Student: The target is a TIGR02444 family protein from Rhizobium, and the site is a surface formed by its helices. The binder is a nanobody, numbered sequentially along its chain.

Target: MEKAPDALAEKTLASGNARSGQDSGAARRAAFCANVFDVIVRLYGEPGIASWCLEAQTRHAVDVPSLLFFALADSDGHGTDDGEMQRLLERAGEWRSHFVLPLRHLRLTLRQGRRNTAEIEFYEKIKAAELEAERLQVRRLADDFLPLEGPGGLAARYLETISMPEPEAAELVERLRDATKAVCHGFPIMRTEDLKTS

Starting nanobody: QVQLVESGGGLVQAGGSLRLSCAASGSIYSVLLSGWYRQAPGKQRELVATIFYDGYTIYADSVKGRFTISRDNAKNTVYLQMNSLKPEDTAVYYCRHIYGFDDVGSEYWGQGTQVTVSS

Here is the predicted structure of the unmutated complex.
């Protein structure tokens, strides 16, 4: 399948030219935070990416929404120091452990066995809540990820913090980098100049 | 546990239209993204259109402007409206649902529906 860059570019920036004559850093950050989860879902929908991420999650407990966020941040060429990276991971991990994982446990428990119509509906509500918790995890990451300065390689550094073997991590990072190229729009609001004006 | 059934395929003259349906056996409210794919004889399966949970859509260049993907959560169905059909659109069309980032077996495929476009 060939790329579909026009549609993604329109969605990522709220339609290619979100400004109506003037752009403020606060408005750009708000637009970025409102759209980043959609961009992450777009990346997840690229050929092969979901399978790679699920395998990594199964083998190494990878936090897929956070990994995808870092891969998108890498594609725009931004980085951060180790201190801020640690803070980002700690806050995302707290949210995930308090909301995402408990909801997932409930959903997986409900998936077992035969279920009547009412129990199937309940399963769907829990799954929807779990997905919303993941959306909020990403939005909180985006809110915290200001125009920081420092080394890049965020996806690789995250995978290192969970002790994924280097050859396996490098392959996953390369696949994510290739997939972000198919997504024609990065994080323009993450450019230091634009964010500092707010 | 979720089953997807495609329908709406058939034989149509070039320039004609068809509407494909992908009915799910359960709710599609929590579907993260759905796609239509197609596979012509002797070719690899290719993505045709994707619709995301928030309604955002993408299309292969070869079908952009002619095909429209949509979803109806009340009917648990995803549609592909195909207009201005060309002989090169001839293929078996498959639908796919992905339900989340983390659910083993969260990806489901239908069994396919044949679309044949005669010149």
């Amino acid at each position: 399948m060939e790329k579909a860059p026009d549609a993604l570019a329109e969605k990522t920036l709220a339609s290619g030219n979100a400004r109506s004559g003037q752009d403020s850093g606060a408005a750009r950050r708000a637009a970025f935070c409102a759209n980043v989860f959609d961009v992450i879902v777009r990346l997840y929908g690229e050929p092969g990416i979901a399978s790679w991420c699920l395998e990594a999650q199964t083998r190494h407990a990878v936090d897929v929404p956070s990994l995808l966020f870092f891969a998108l941040a890498d594609s725009d060429g931004h980085g951060t120091d180790d201190g801020e990276m640690q803070r980002l991971l700690e806050r995302a991990g707290e949210w995930r452990s308090h909301f995402v994982l408990p909801l997932r446990h409930l959903r997986l428990t409900l998936r077992q066995g035969r279920r009547n119509t009412a129990e199937i509906e309940f399963y769907e509500k829990i799954k929807a809540a779990e997905l919303e918790a993941e959306r909020l995890q990403v939005r909180r990451l985006a809110d915290d990820f200001l125009p920081l300065e420092g080394p890049g390689g965020l996806a690789a550094r995250y995978l290192e913090t969970i002790s994924m073997p280097e050859p396996e991590a490098a392959e996953l990072v390369e696949r994510l980098r290739d997939a972000t190229k198919a997504v024609c729009h990065g994080f323009p609001i993450m450019r230091t100049e634009d964010l500092k004006t707010s | 546990q979720v089953q997807l059934v495609e329908s709406g395929g058939g034989l149509v003259q070039a320039g004609g239209s068809l509407r494909l349906s992908c009915a799910a056996s359960g709710s599609i409210y929590s579907v993260l993204l759905s796609g239509w794919y197609r596979q012509a004889p002797g070719k690899q399966r290719e993505l045709v259109a994707t619709i995301f949970y928030d309604g955002y859509t993408i299309y292969a260049d070869s079908v952009k402007g002619r095909f429209t993907i949509s979803r109806d959560n009340a009917k648990n169905t995803v549609y592909l409206q195909m207009n201005s059909l060309k002989p090169e659109d001839t293929a078996v069309y498959y639908c796919r649902h992905i339900y989340g980032f983390d659910d083993v077996g969260s990806e489901y495929w239908g069994q396919g529906t044949q679309v044949t476009v005669s010149s």

Tutor: Every structure and outcome here is computed, with no affinity measurement behind it. Each candidate is compared with the incumbent, the best design so far. Substitutions are always in the binder, and the residues they touch are the target's.

Student: What comes of L32E and D103T? L32 in CDR1 rests on target V41 and L131, while D103 in CDR3 grazes L54.

Tutor: The calculation strongly disfavors the pair and finds no reliable pose. Burying a charge against hydrophobic residues is a plausible cause, though L32E is not isolated.

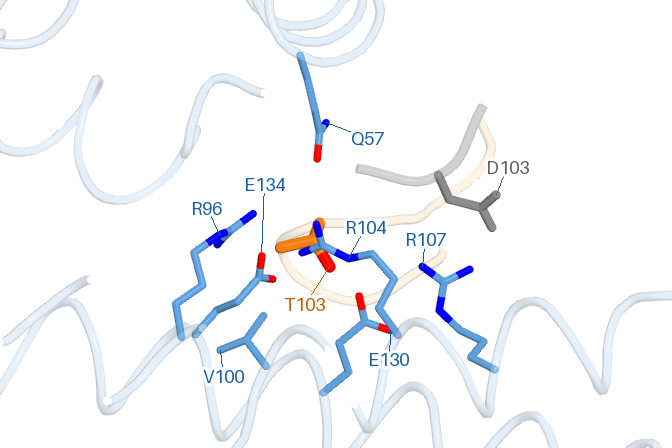
D103T overlaid on the earlier pose, old side chain gray and new orange, with target Q57, R104 and R107 in blue. Dashes in these pictures mark polar contacts in a single prediction; the discussion ignores those that don't recur across predictions.

Student: And D54S, Y56F and Y99W? In CDR2, D54 sits near the like-charged target D38 and Y56 lies against R42. Y99 in CDR3 brushes K127.

Tutor: They are predicted to be neutral. S54 hydrogen-bonds to D38, F56 meets F187, and W99 leans on K127. The pose shifts, costing binder Y53 and F101 their hydrogen bonds to target R135 and Q57, so gains may cancel losses.

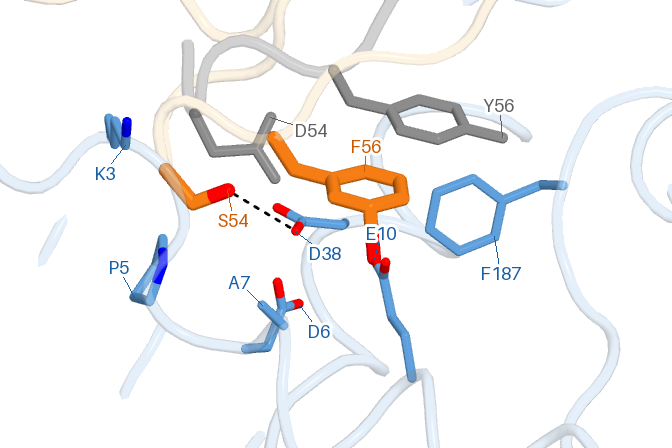
Y56F and D54S with target D38 and F187.

Student: What about L33S alone? This CDR1 leucine only skims target V41 and G45.

Tutor: The modelled interaction gets weaker. Serine finds no lasting contact, the pose moves, and the same hydrogen bonds disappear. Leucine may help seat the loops.

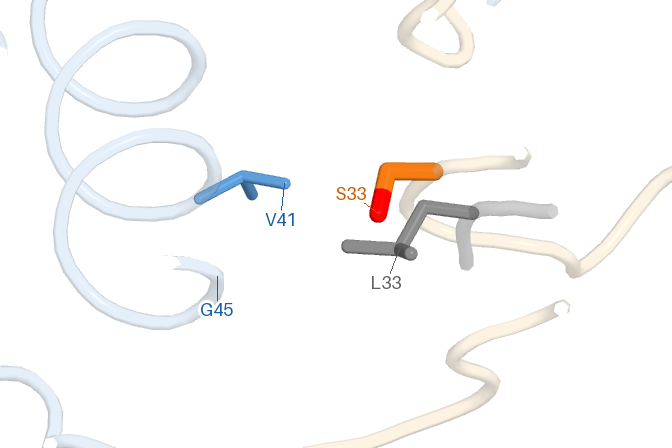
L33S with target V41 and G45.

Student: How do S30T and Y99D fare? S30 in CDR1 hydrogen-bonds to target E124 and touches K127, which Y99 brushes.

Tutor: Predicted binding is essentially unchanged. T30 adds a backbone hydrogen bond to E124 and D99 forms a salt bridge with K127, perhaps offset by Y53 losing its bond to R135.

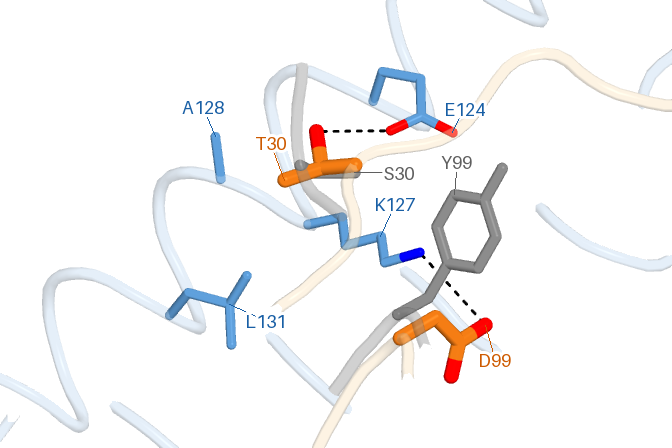
S30T and Y99D with target E124 and K127.

Student: Suppose S30T comes with Y56S instead, removing the ring that lies against target R42?

Tutor: This is favored by the calculation and becomes the incumbent. T30 keeps serine's contacts, and S56 has no stable partner. In the shifted pose, binder I28 reaches target Y123, and Y29 and Y99 gain backbone hydrogen bonds to E124 and K127, although the R135 bond goes. That reseating may explain the gain, but neither substitution is isolated.

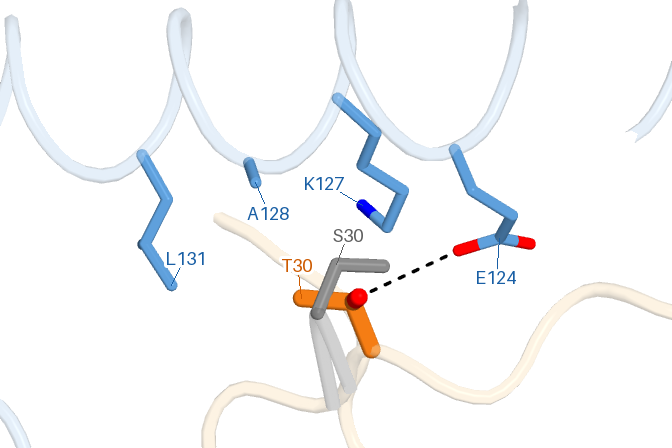
S30T with target E124 and K127.

Student: What of Y29A, Y53I and V104D? Y29 in CDR1 contacts target E124, Y53 in CDR2 rests on L131, and V104 in CDR3 on R111.

Tutor: Together they are predicted to boost binding, and all are carried forward. A29 loses steady contact, I53 grazes L131 and R135, and D104 grazes R111. Binder T30 gains A128 but loses its bond to E124. These thinner contacts do not explain the improvement.

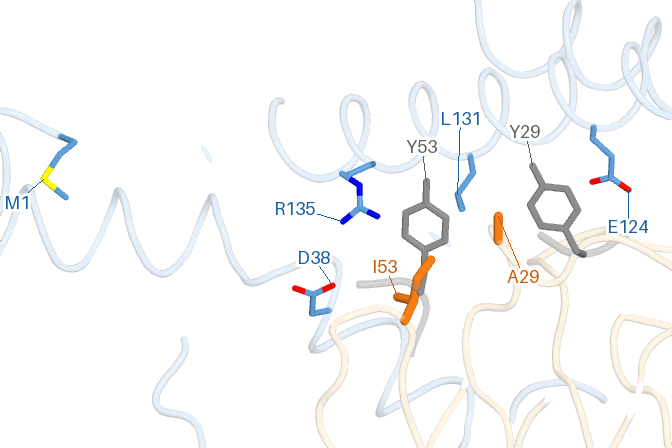
Y53I and Y29A with target E124, L131 and R135.

Student: And F101L with E107K, both in CDR3? F101 fills a pocket lined by target F37, I40, Y44, V64, P65, L68 and E134. E107 just reaches S51.

Tutor: The pair is predicted to be deleterious. L101 stays in the pocket but loses V64 and the backbone bond to Q57, while K107 meets L54. Leucine probably fills the space less well, though the charge reversal could contribute.

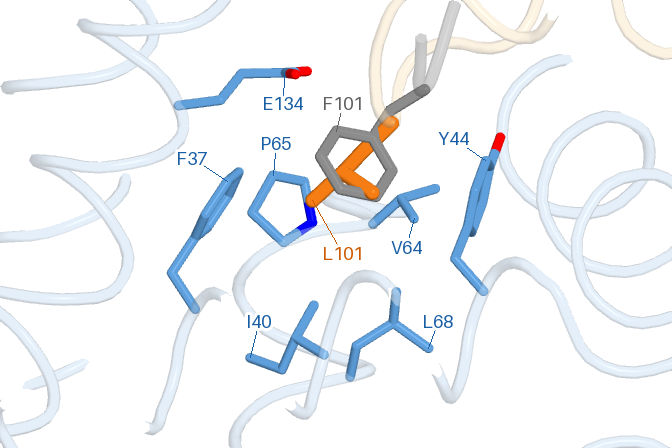
F101L with target F37, Y44, V64 and L68.

Student: What happens with L33N and D103L? L33 now rests on target G45, and D103 forms salt bridges with R107, R111 and K127.

Tutor: The calculation is indifferent, so the incumbent stays. N33 hydrogen-bonds to the backbone of V41, L103 lies against Q57, and binder F52 and I53 gain contact with V41. These may compensate for the lost salt bridges.

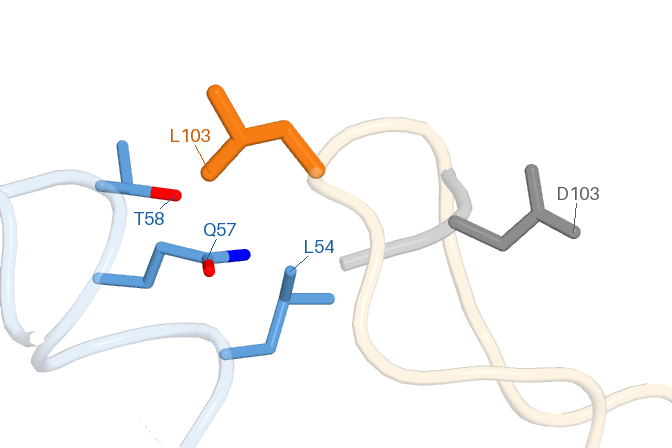
D103L with target L54, Q57 and T58, the old binder overlaid on the new pose.

Student: F101Y adds a hydroxyl to the ring in the pocket. What follows?

Tutor: The modelled interaction gets much weaker. The pose shifts, and Y101 loses target F37, I40 and L68, along with the backbone bonds to Y44 and Q57. This largely hydrophobic pocket seems to accommodate a polar tip poorly.

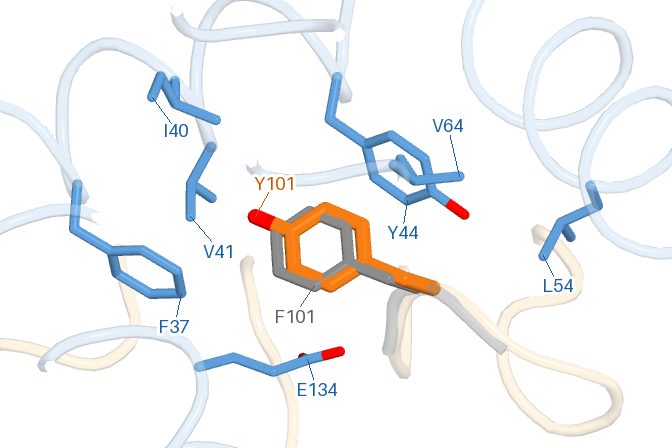
F101Y with target F37, I40, Y44 and V64.

Student: How about T30R, L32F and I98L? T30 touches target K127, A128 and L131; L32 touches V41, Y44 and L131; and I98 in CDR3 touches Y44.

Tutor: They are predicted to diminish binding sharply. Yet R30 bonds to the backbone of E124, F32 adds F37, and L98 keeps Y44. The contacts offer no clear explanation, though the bulkier residues might crowd CDR1.

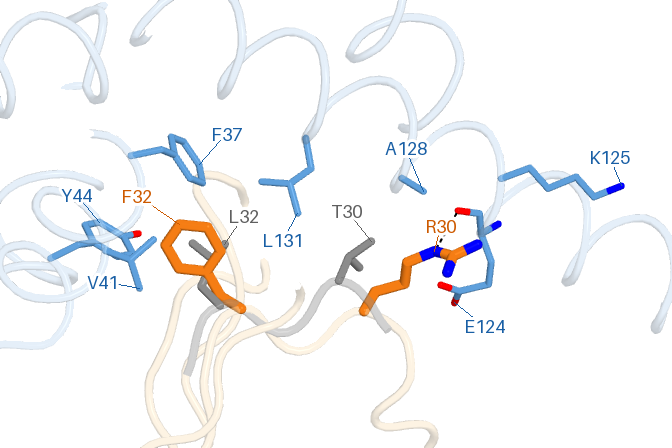
L32F and T30R with target F37, V41, Y44 and E124.

Student: And F52W with D104W? F52 in CDR2 leans on target R42, and D104 grazes R111.

Tutor: This candidate is heavily disfavored by the calculation, with no trustworthy pose. Either tryptophan might be too large, but there are no contacts to judge from.

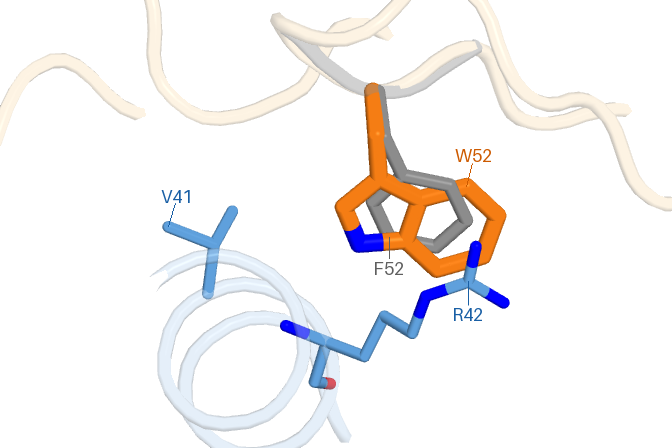
F52W overlaid on the earlier pose, with target V41 and R42.

Student: What do I58N and G105E do? I58 in CDR2 has no steady partner, and G105 in CDR3 skims target L54.

Tutor: They are predicted to be beneficial, giving a new incumbent. The pose shifts, and E105 lies against R111, forms a salt bridge with R114, and hydrogen-bonds with Y123 and, through backbone, K127. N58 merely brushes E46. An acid suits this basic patch and is the likelier contributor, though it is not tested alone.

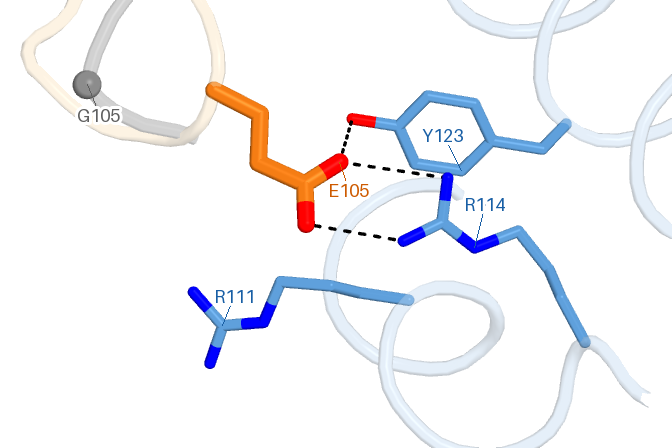
G105E with target R111, R114 and Y123, the old binder overlaid on the new pose.

Student: Consider S56R and D102I. S56 grazes target R42. D102 in CDR3 rests on R104 and pairs with R107, close to the like-charged E130.

Tutor: Predicted binding falls steeply. R56 forms a salt bridge with D38, and I102 touches R107 and E130, but the bridges from binder D102 to R107 and binder D54 to R42 are gone. Those losses may outweigh any relief from repulsion.

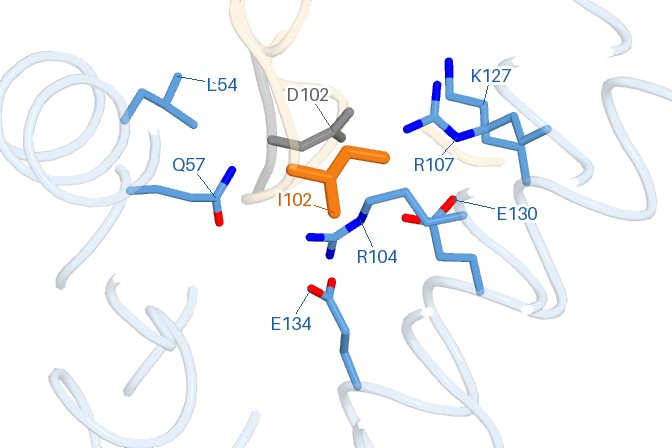
D102I with target R104, R107 and E130.

Student: What about D103A alone? The aspartate now touches target L54 and hydrogen-bonds to T58.

Tutor: The modelled interaction gets stronger, and the substitution is kept. A103 retains L54 and makes a backbone hydrogen bond to Q57, while binder T30 regains A128 and L32 regains Y44. A small, uncharged residue may let the loop settle more closely.

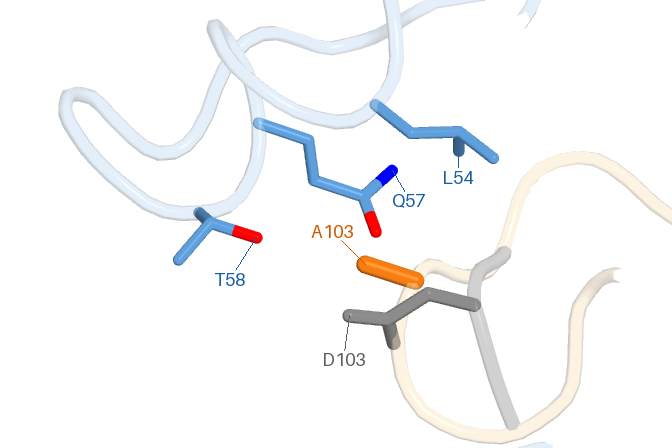
D103A with target L54, Q57 and T58.

Student: And A103L, enlarging that alanine beside target L54 and Q57?

Tutor: It is predicted to be highly deleterious, although L103 keeps both contacts and adds T58. Neighboring binder D104 trades its backbone bond to R111 for a salt bridge. Leucine is tolerated in place of aspartate in the earlier candidate with L33N, so any crowding may be specific to the present loop arrangement.

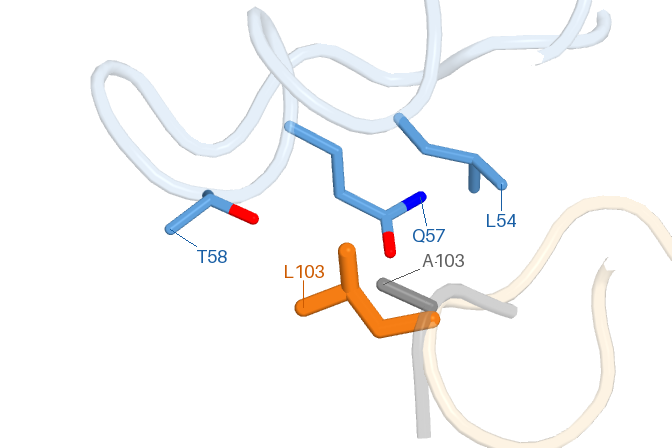
A103L with target L54, Q57 and T58.

Student: How do L32I, L33E and G100S fare? L32 touches target F37, V41, Y44 and L131, L33 touches G45, and G100 in CDR3 has a backbone bond to Y44.

Tutor: The calculation disfavors them by a wide margin. Most contacts survive, but I32 loses F37 and binder Y99 loses K127. Altered branching, a partly buried charge or lost glycine flexibility could each be responsible.

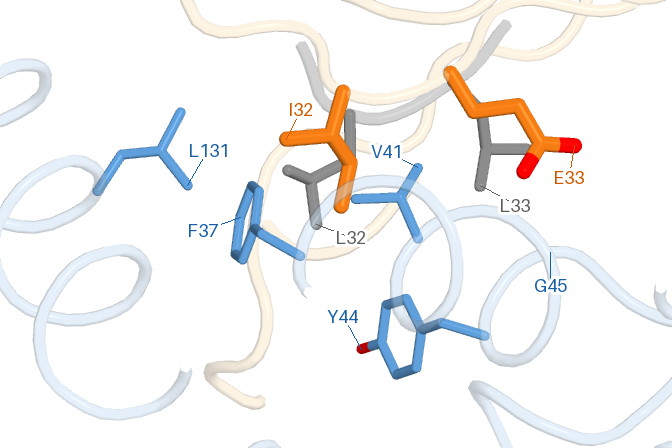
L32I and L33E with target F37, V41, Y44 and G45.

Student: What of D54L and E105D? D54 lies against target D38 and pairs with R42. E105 forms salt bridges with R107 and R111 and hydrogen-bonds to Y123.

Tutor: They are predicted to diminish binding greatly. L54 of the binder keeps only D38, and D105 turns to K127. Leucine cannot pair with arginine, and aspartate may be too short to reach glutamate's partners.

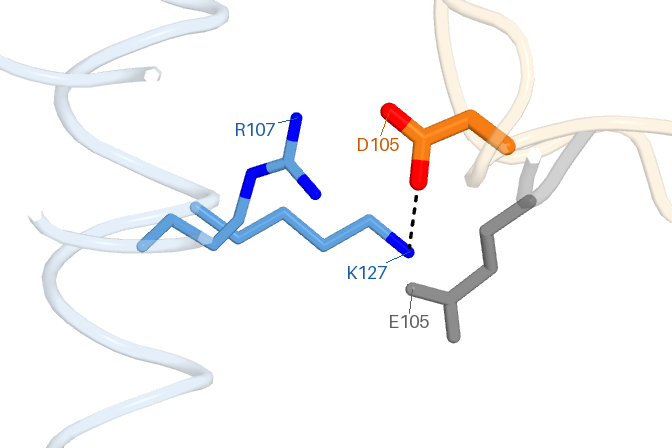
E105D with target R107 and K127, the old binder overlaid on the new pose.

Student: And S27Y with Y108K? S27 in CDR1 touches target E124, and Y108 in CDR3 brushes R111.

Tutor: The modelled interaction weakens. Y27 adds I120 and Y123, but K108 has no steady partner, and binder T30, Y99 and E105 lose packing against A128, K127 and R111. The new contacts may come at the expense of more useful ones.

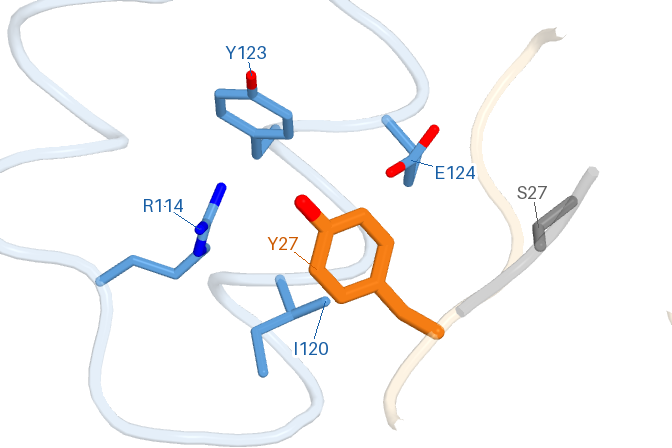
S27Y with target I120, Y123 and E124, the old binder overlaid on the new pose.

Student: Which design comes out best overall?

Tutor: The incumbent established by D103A, which also carries Y29A, S30T, Y53I, Y56S, I58N, V104D and G105E. The calculation strongly favors it over the start and models its interface with confidence.

Final nanobody: QVQLVESGGGLVQAGGSLRLSCAASGSIATVLLSGWYRQAPGKQRELVATIFIDGSTNYADSVKGRFTISRDNAKNTVYLQMNSLKPEDTAVYYCRHIYGFDADESEYWGQGTQVTVSS

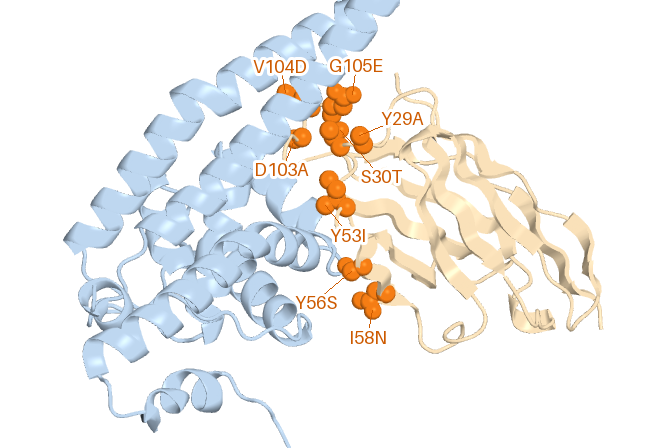
The whole final complex, target pale blue and binder pale orange, with side chains that differ from the start as orange spheres.

Student: So what does this target want from a binder?

Tutor: The predictions favor a hydrophobic center: binder F101 in the pocket around target F37, Y44 and L68, with binder L32, L33 and F52 covering the surface around V41 and G45. They also favor acids facing the target's arginines, with binder D54 at R42, D102 at R104 and R107, and the longer E105 at R107 and R111. At binder position 103, they prefer a small alanine.

The clearest things to avoid in the binder are tyrosine at 101, serine at 33 and, in the final loop arrangement, leucine at 103. Combined substitutions argue less directly against acids at 32 and 33, extra bulk at 30, 32, 52 and 104, and removing or shortening the acids that pair with arginines.